Engineer: What is the target, and where does the antibody sit on it?

Analyst: It is a DUF6673 family protein from Anaerotignum; the name marks a domain of unknown function. The site is a helical surface where greasy side chains lie among acidic and basic ones. Every structure and every ranking here is computed, inferred from a structure prediction model's confidence in the interface, and nothing is measured.

Engineer: Here are the sequences, with each chain numbered sequentially from its first residue.
Target: MAGIKINTGVIRLEVDCDGVKDEISFNPNDVIFMENIYRLMSELEKKKKAYEETEQKLNANTGIDENGIPVNMKERLSLISDICFYIKGQIDEVFGVGTSKKLFGNANTLEMFEQFFDGITPYIQSARESKLSQYKNSASRNVML
Starting antibody, heavy and light variable domains: VH: QVQLQESGPGLVAPSQSLSITCTVSGFDLFFYGINWVRQPPGKGLEWLGMISLVILTSYNSALKSRLSISKDNSKSQVFLKMNSLHTDDTARYYCARSQRTAAAYWGQGTTVTVSS VL: DIVLTQSPASLSASVGETVTITCRASGNVNNLLAWYQQKQGKSPQLLVYYASNLADGVPSRFSGSGSGTQYSLKINSLQPDDFGSYYCQHSLSGRTFGGGTKLEIK

Computed backbone of the complex, before any changes:
Amino acid sequence: MAGIKINTGVIRLEVDCDGVKDEISFNPNDVIFMENIYRLMSELEKKKKAYEETEQKLNANTGIDENGIPVNMKERLSLISDICFYIKGQIDEVFGVGTSKKLFGNANTLEMFEQFFDGITPYIQSARESKLSQYKNSASRNVML
Amino acid sequence: QVQLQESGPGLVAPSQSLSITCTVSGFDLFFYGINWVRQPPGKGLEWLGMISLVILTSYNSALKSRLSISKDNSKSQVFLKMNSLHTDDTARYYCARSQRTAAAYWGQGTTVTVSS
Amino acid sequence: DIVLTQSPASLSASVGETVTITCRASGNVNNLLAWYQQKQGKSPQLLVYYASNLADGVPSRFSGSGSGTQYSLKINSLQPDDFGSYYCQHSLSGRTFGGGTKLEIK
Repeated sequence: MAGIKINTGVIRLEVDCDGVKDEISFNPNDVIFMENIYRLMSELEKKKKAYEETEQKLNANTGIDENGIPVNMKERLSLISDICFYIKGQIDEVFGVGTSKKLFGNANTLEMFEQFFDGITPYIQSARESKLSQYKNSASRNVML
Repeated sequence: QVQLQESGPGLVAPSQSLSITCTVSGFDLFFYGINWVRQPPGKGLEWLGMISLVILTSYNSALKSRLSISKDNSKSQVFLKMNSLHTDDTARYYCARSQRTAAAYWGQGTTVTVSS
Repeated sequence: DIVLTQSPASLSASVGETVTITCRASGNVNNLLAWYQQKQGKSPQLLVYYASNLADGVPSRFSGSGSGTQYSLKINSLQPDDFGSYYCQHSLSGRTFGGGTKLEIK
């Protein structure tokens, strides 16, 4: 029986969170996925400025209680928790429901997000560069003709 | 092709501030984290910090109070600032692109001498 | 903070020999460990990431191994171009380097 093969460009990657292995998938050739990635990264840049301002205010307060604990410790932990919740939600929105659970389990650290983005960015950038090269070659040929 | 190039002041007096610019090409700075690393003459590598895709810029805890890392995606530039310089801050300063949590691509580095 | 201790601090070897450099972490770094080579007067170059994965263009005579707190870089059949300094680096929390190992021609 004759058939048709279609490869849309899905990438499947193994992830290992504290020894627990799972798999994520995404398609950097998909225009909607790439639009969502750019939106996510723009939003993170804006949020980063607001967070850094809040962190600076917290760091300026050096008060400690009678047990040697910073008086603003609850605020510091709440800030980190809010950021983790936000980023996990954004990851799930872009990569699909359940993705952040596969990647991070129940952990809430800022370093884990850095590890994730460092791990996947080369796949996204390589696909983007390849597609842009195709468009430039096609547009240049059409314009010159 | 991925390229990074550091540009700094060369000679700086103690107690002043150091500013170094890392200019990148061949990749979209928007997608990649950039490390700053220094090496004093005849000594090992010391990680200073990293600006990344995530919300927080990270720093070497021993130097955090004196460091600031920022970037301008539209100019493809990353900036390192260090305040309150000492002669011990004399070193070659590198920027390097993160990939899979490792520093995969490095600039040539720029030498900064802190001397009166 | 995790501290990386490299051994030995310096090592003399002849072309054609096999050498092993070790990196001990003060805590489990979960294979988030890289190895770099630095030749005199040059920038560092990545050799190994994730403890055992060779970077692009690195000869197969280099290999990384280990887990938990103990990691090694092995160089089989040393070439003249392999002499220089070697550094490990973790990326679990921060990105600190080990103290380095200088590999010299015997």

Analyst: In the starting model the heavy chain does most of the work. Its Phe31 lies among target Ile37, Met41 and Ile124, and its Ile55 among Leu44, Ile83 and Ile87. Around them, heavy Asp28 pairs with target Arg128, and light Arg95 with Glu114 and Asp118.

Engineer: The first variant is heavy Y32L/T101I with light S91G. What do the old residues touch?

Analyst: Heavy Tyr32 packs against target Thr121 and Gln125, heavy Thr101 against Gln115, and light Ser91 only grazes Gln115. The variant ranks better than the start. Leu32 keeps Thr121, Ile101 adds Glu114 to Gln115, and Gly91 has no lasting contact. The larger greasy surface at 101 may help, but the three changes arrive together. All three carry forward as the running best.

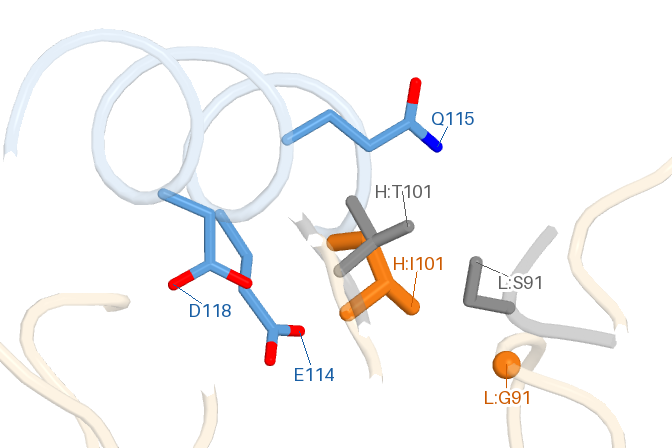
Close-up of heavy T101I and light S91G near target Glu114, Gln115 and Asp118, with old side chains gray, new ones orange and target residues blue. Throughout, dashed lines are the polar contacts of just the one model drawn; some don't hold up in repeat predictions, and the text doesn't count them.

Engineer: Now heavy F31H, in the first heavy-chain loop.

Analyst: Phe31 sits against target Ile37, Met41 and Ile124. With histidine, computed binding goes down sharply, and the model no longer places the antibody with confidence. A likely reason is that histidine is too polar for such greasy neighbours. The running best stands.

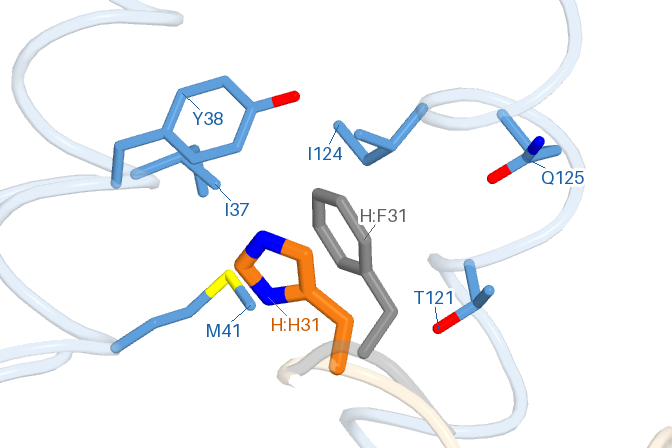
Heavy F31H laid onto the earlier pose, near target Ile37, Met41 and Ile124.

Engineer: What about heavy D28Y/I55E?

Analyst: Asp28 forms a salt bridge with target Arg128, while Ile55 lightly touches Lys48. This variant scores far below the running best, without a dependable pose. Tyrosine cannot replace the charge pairing with Arg128, which may contribute, though the two changes can't be separated. Neither is kept.

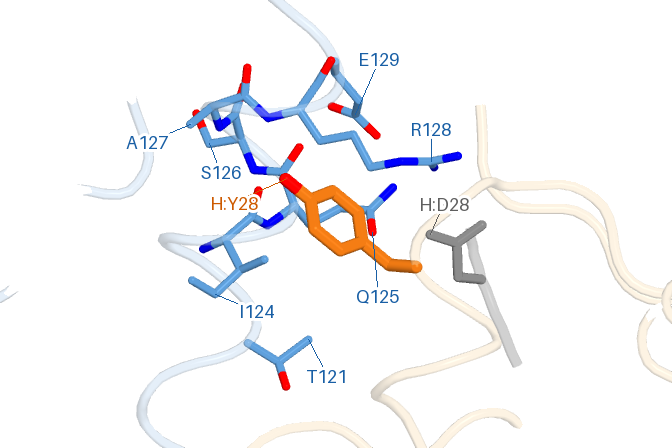
Heavy D28Y laid onto the earlier pose, near target Gln125, Arg128 and Glu129.

Engineer: Heavy D28S/R100L changes position 28 again, this time along with the third loop.

Analyst: Asp28 still pairs with target Arg128, and Arg100 makes slight contact with Asp118. Predicted binding is much weaker, and the placement becomes unreliable. Both changes remove a charge that sits near an opposite one, a plausible cause, but their shares are unknown. The running best is unchanged.

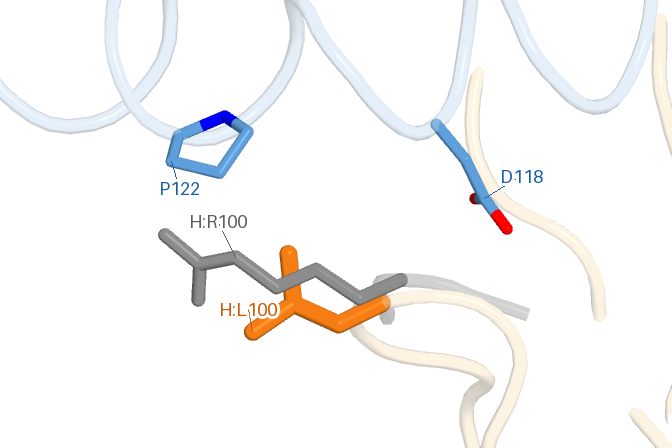
Heavy R100L laid onto the earlier pose, near target Asp118 and Pro122.

Engineer: Next, heavy G26L/F31V/I101Y.

Analyst: Gly26 lies at the edge by target Gln125 and Glu129, Phe31 packs on Ile37, Met41 and Ile124, and Ile101 on Glu114 and Gln115. The variant ranks far worse, and no trustworthy interface remains to read. Valine offers less surface than phenylalanine at 31, which may hurt, but any of the three could be responsible. All are dropped.

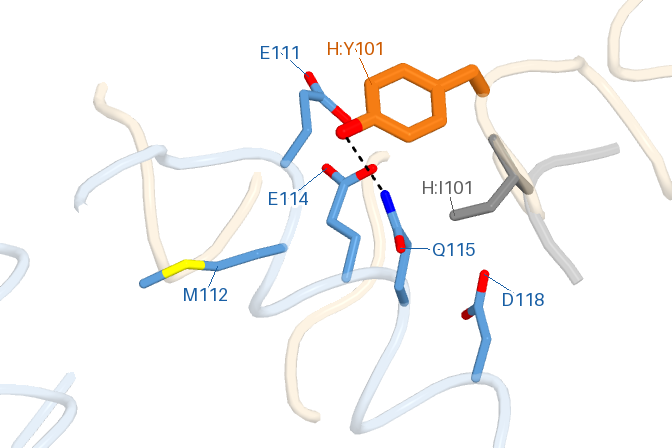
Close-up of heavy I101Y near target Glu111, Glu114 and Gln115.

Engineer: Heavy V54L is next. What does Val54 touch?

Analyst: It packs against target Phe113 and Glu114. With leucine, computed binding falls heavily and the model loses its confident placement. Leucine is just slightly larger and equally greasy, so the contacts don't explain the size of the drop; a tight fit is one possibility. Valine stays.

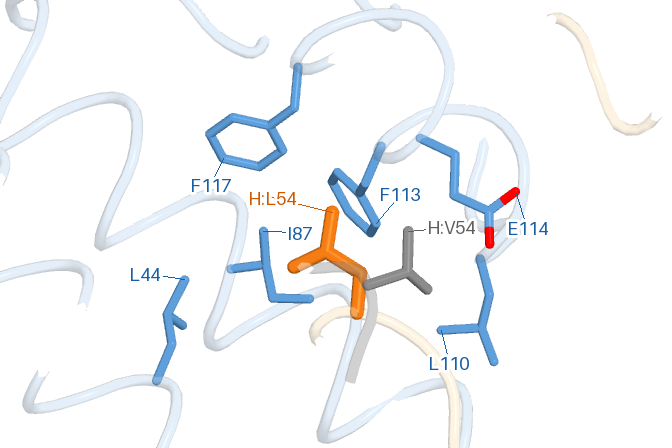
Close-up of heavy V54L near target Leu110, Phe113 and Phe117.

Engineer: Heavy R100E reverses a charge. How does it do?

Analyst: Arg100 lightly touches target Asp118. The glutamate variant ranks much lower than the running best, with no settled pose. Here the change stands alone, and a negative side chain near Asp118 probably meets repulsion. Arginine remains.

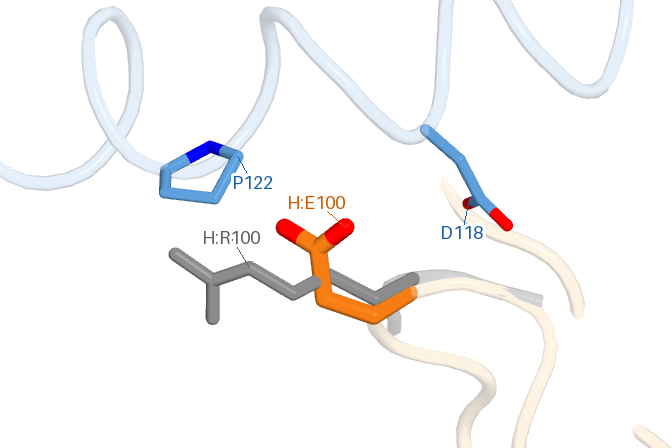
Heavy R100E laid onto the earlier pose, near target Asp118 and Pro122.

Engineer: And heavy I55Y?

Analyst: In the running best, Ile55 makes only light contact with target Lys48. Tyrosine scores far below it, and the predicted complex loses its definition. The added bulk and the polar hydroxyl may suit this spot poorly, though so light a contact can't confirm that. Isoleucine is retained.

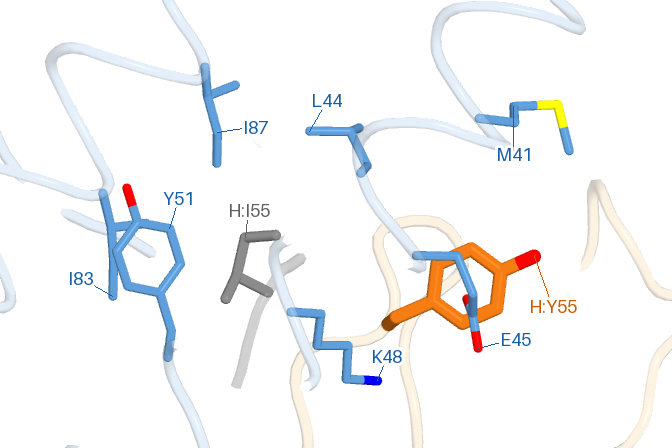
Heavy I55Y laid onto the earlier pose, near target Leu44, Lys48 and Ile87.

Engineer: Heavy I101L swaps one greasy residue for its isomer.

Analyst: Ile101 packs on target Glu114 and Gln115. With leucine, predicted binding is stronger. Leu101 keeps both neighbours and reaches Glu111 too; nearby, heavy Met50 now packs on Glu114, and light Tyr50 hydrogen-bonds to Gln115. Leucine's different branching may let it spread further across this patch. I101L joins the running best.

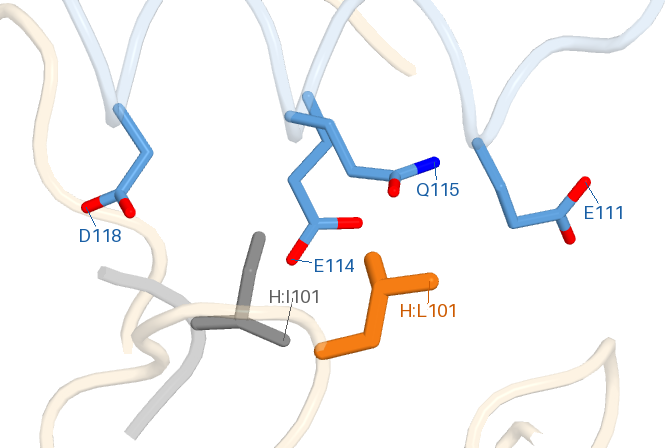
Close-up of heavy I101L near target Glu111, Glu114 and Gln115.

Engineer: Heavy L53F, then, in the second loop.

Analyst: Leu53 packs on target Met41, Leu44 and Glu45. The phenylalanine variant ranks worse, though its pose survives. Phe53 keeps Met41 and Leu44 and trades Glu45 for Phe117. The contacts look no poorer, so the cost may lie in fitting the bulkier ring. Leucine stays.

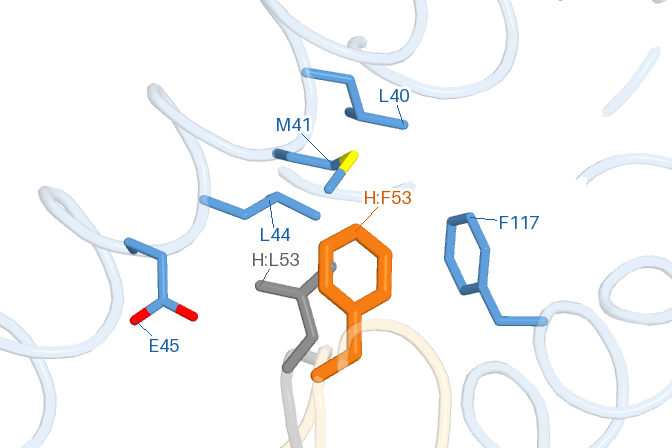
Close-up of heavy L53F near target Met41, Leu44 and Phe117.

Engineer: What about heavy F31M/S52A?

Analyst: Phe31 now packs on target Met41, Phe117 and Ile124, and the backbone of Ser52 hydrogen-bonds to Lys48. Computed binding goes down by a wide margin. The pose shifts: Met31 keeps all three neighbours, while Ala52 has no lasting contact and the Lys48 bond is gone. These contacts don't show which change does the damage. Neither is carried forward.

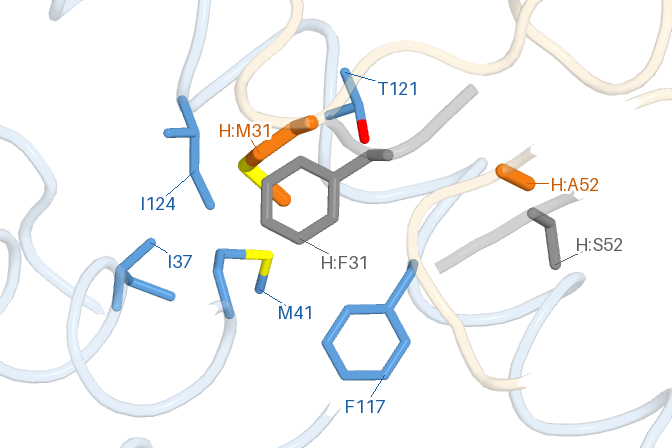
Close-up of heavy F31M and S52A near target Ile37, Met41 and Phe117.

Engineer: Now heavy S98D with light Y50T.

Analyst: Heavy Ser98 sits close to target Glu114 and Asp118, and light Tyr50 hydrogen-bonds to Gln115. The pair ranks far below the running best, and the docking is no longer dependable. Aspartate brings negative charge towards two acidic residues, a probable handicap, but the loss of Tyr50 may matter as well. Both changes are discarded.

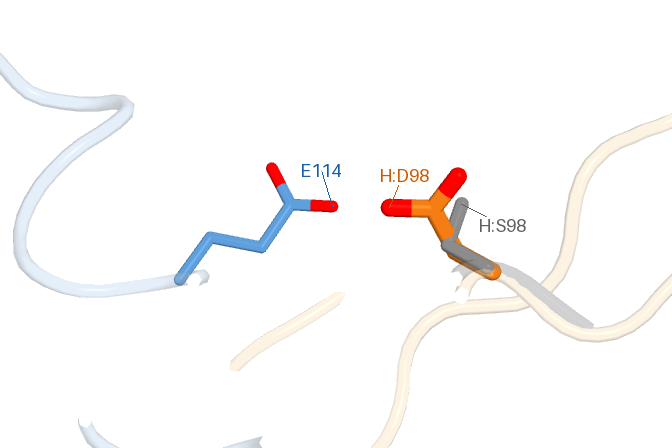
Heavy S98D laid onto the earlier pose, near target Glu114.

Engineer: Heavy S52E/L53F/L56F alters three residues of the second loop.

Analyst: Ser52 gives its backbone hydrogen bond to target Lys48, Leu53 packs on Met41, Leu44 and Glu45, and Leu56 on Tyr51 and Ile83, among others. Predicted binding is far weaker, with no reliable arrangement left. So much new charge and bulk at once may be more than the surface can absorb, but no single change can be blamed. The running best holds.

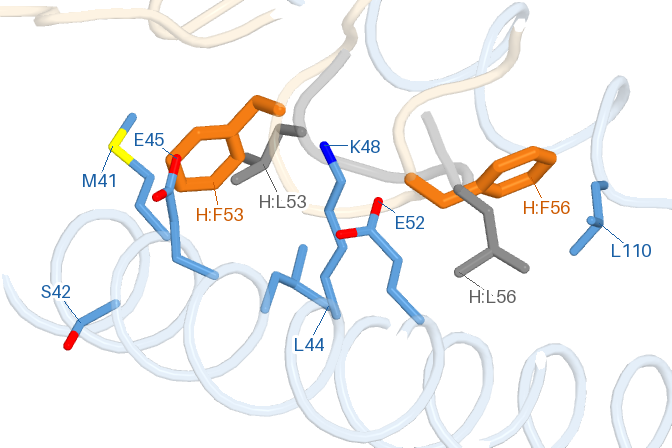
Heavy L53F and L56F laid onto the earlier pose, near target Met41, Leu44 and Leu110.

Engineer: Heavy G26R tests the edge by itself.

Analyst: Gly26 only brushes target Gln125 and Glu129. The arginine variant scores below the running best. Arg26 brushes the same two residues, with no salt bridge to Glu129 despite the opposite charges. The contacts therefore don't explain the loss. Glycine stays.

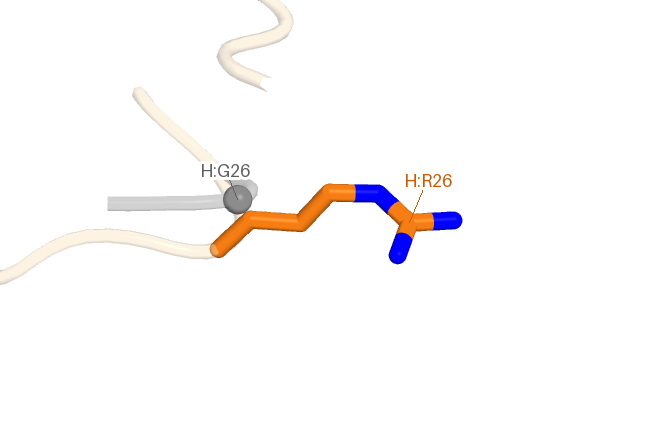
Close-up of heavy G26R, with no target residue near enough to be drawn.

Engineer: Next is heavy S52L/Q99R.

Analyst: Ser52 holds target Lys48 through its backbone, and Gln99 barely meets Asp118. This variant ranks far better. In a shifted pose, Leu52 packs on Leu110, Phe113 and Glu114, and Arg99 forms a salt bridge with Asp118. The Lys48 bond is lost, yet new greasy contact and a matched charge plausibly outweigh it, in shares that can't be divided. Both changes enter the running best.

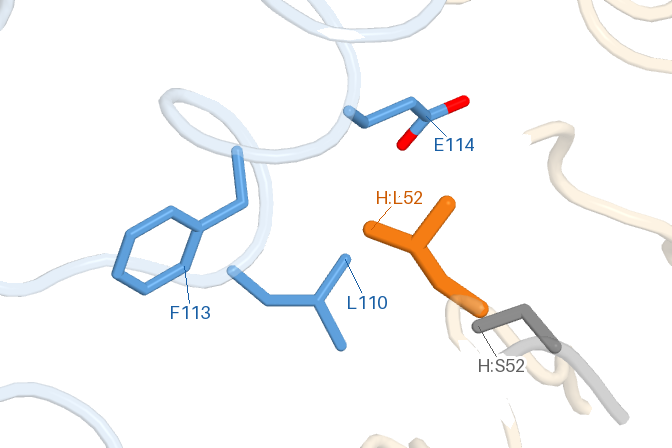
Close-up of heavy S52L near target Leu110, Phe113 and Glu114.

Engineer: With that pose, what does heavy L53D do?

Analyst: Leu53 now packs on target Leu44, Ile87 and Phe117. Aspartate sends computed binding down steeply. The pose shifts again, and Asp53 merely grazes Lys48. A charged side chain is a poor match for that greasy trio, the likely reason here. Leucine is kept.

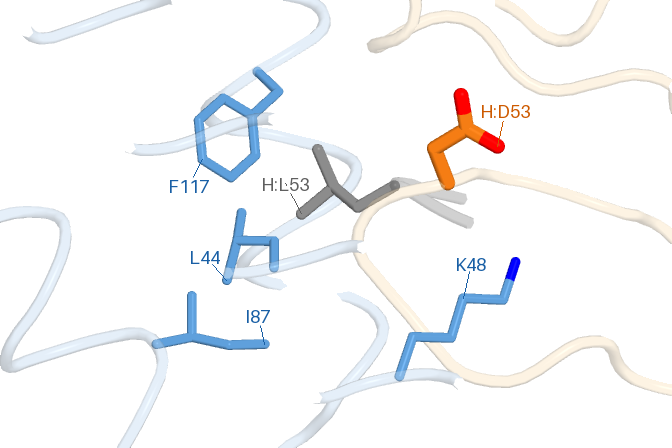
Close-up of heavy L53D near target Leu44, Lys48, Ile87 and Phe117.

Engineer: And heavy L53A with light S93N?

Analyst: Heavy Leu53 has the same three neighbours, and light Ser93 hydrogen-bonds to target Glu111 through its backbone. The variant ranks far lower. Ala53 keeps only Leu44, whereas Asn93 preserves the Glu111 bond. Alanine's small side chain probably leaves too little contact, though the light-chain change isn't ruled out. Neither is adopted.

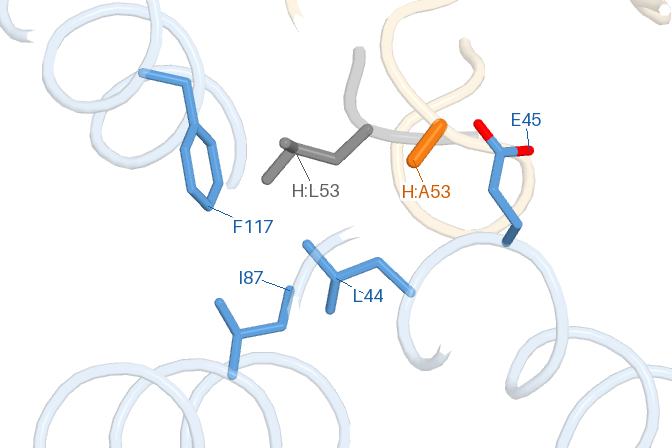
Close-up of heavy L53A near target Leu44, Ile87 and Phe117.

Engineer: Which design finishes on top?

Analyst: The one carrying heavy Y32L/S52L/Q99R/T101L and light S91G. It ranks far better than the start, and its predicted interface is confident.
Final antibody, heavy and light variable domains: VH: QVQLQESGPGLVAPSQSLSITCTVSGFDLFFLGINWVRQPPGKGLEWLGMILLVILTSYNSALKSRLSISKDNSKSQVFLKMNSLHTDDTARYYCARSRRLAAAYWGQGTTVTVSS VL: DIVLTQSPASLSASVGETVTITCRASGNVNNLLAWYQQKQGKSPQLLVYYASNLADGVPSRFSGSGSGTQYSLKINSLQPDDFGSYYCQHGLSGRTFGGGTKLEIK

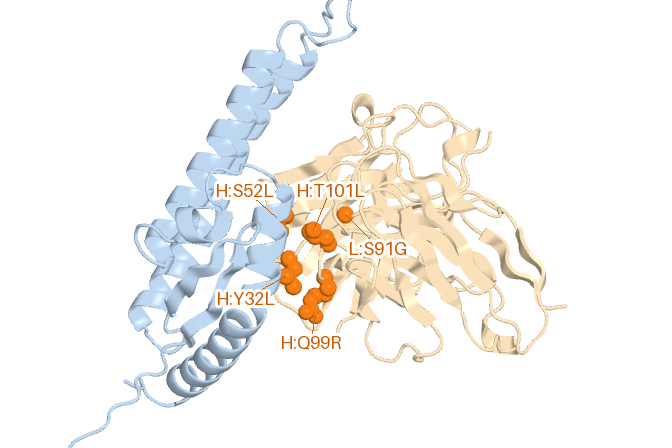
The whole final complex, target pale blue and binder pale orange, with side chains that differ from the start as orange spheres.

Engineer: So what does this target want from a binder?

Analyst: The predictions favor a greasy heavy-chain core with charges matched around it. Phe31 sits among target Ile37, Leu40, Met41 and Phe117; histidine alone fails there, and valine and methionine fail in combinations. Position 53 wants leucine: phenylalanine is worse, aspartate much worse, and alanine does badly alongside another change. Val54 and Ile55 are best left alone, since even leucine at 54 or tyrosine at 55 costs a great deal.

Leucine at 52 reaches Leu110 and Phe113, but its benefit comes jointly with Arg99. At 101, leucine beats isoleucine in a direct comparison.

For charge, the models favor basic residues facing the target's acidic stretch: heavy Arg99 with Asp118, and light Arg95 with Glu111 and Glu114. Heavy Arg100 should not become glutamate, and aspartate at heavy 98 looks risky, though it was tried only with a second change. Asp28 suits Arg128, and both replacements fail, each time in company. Gly26 is better not enlarged. The things to avoid are acid beside acid, charge in the greasy core, and the assumption that a bulkier side chain must strengthen predicted binding.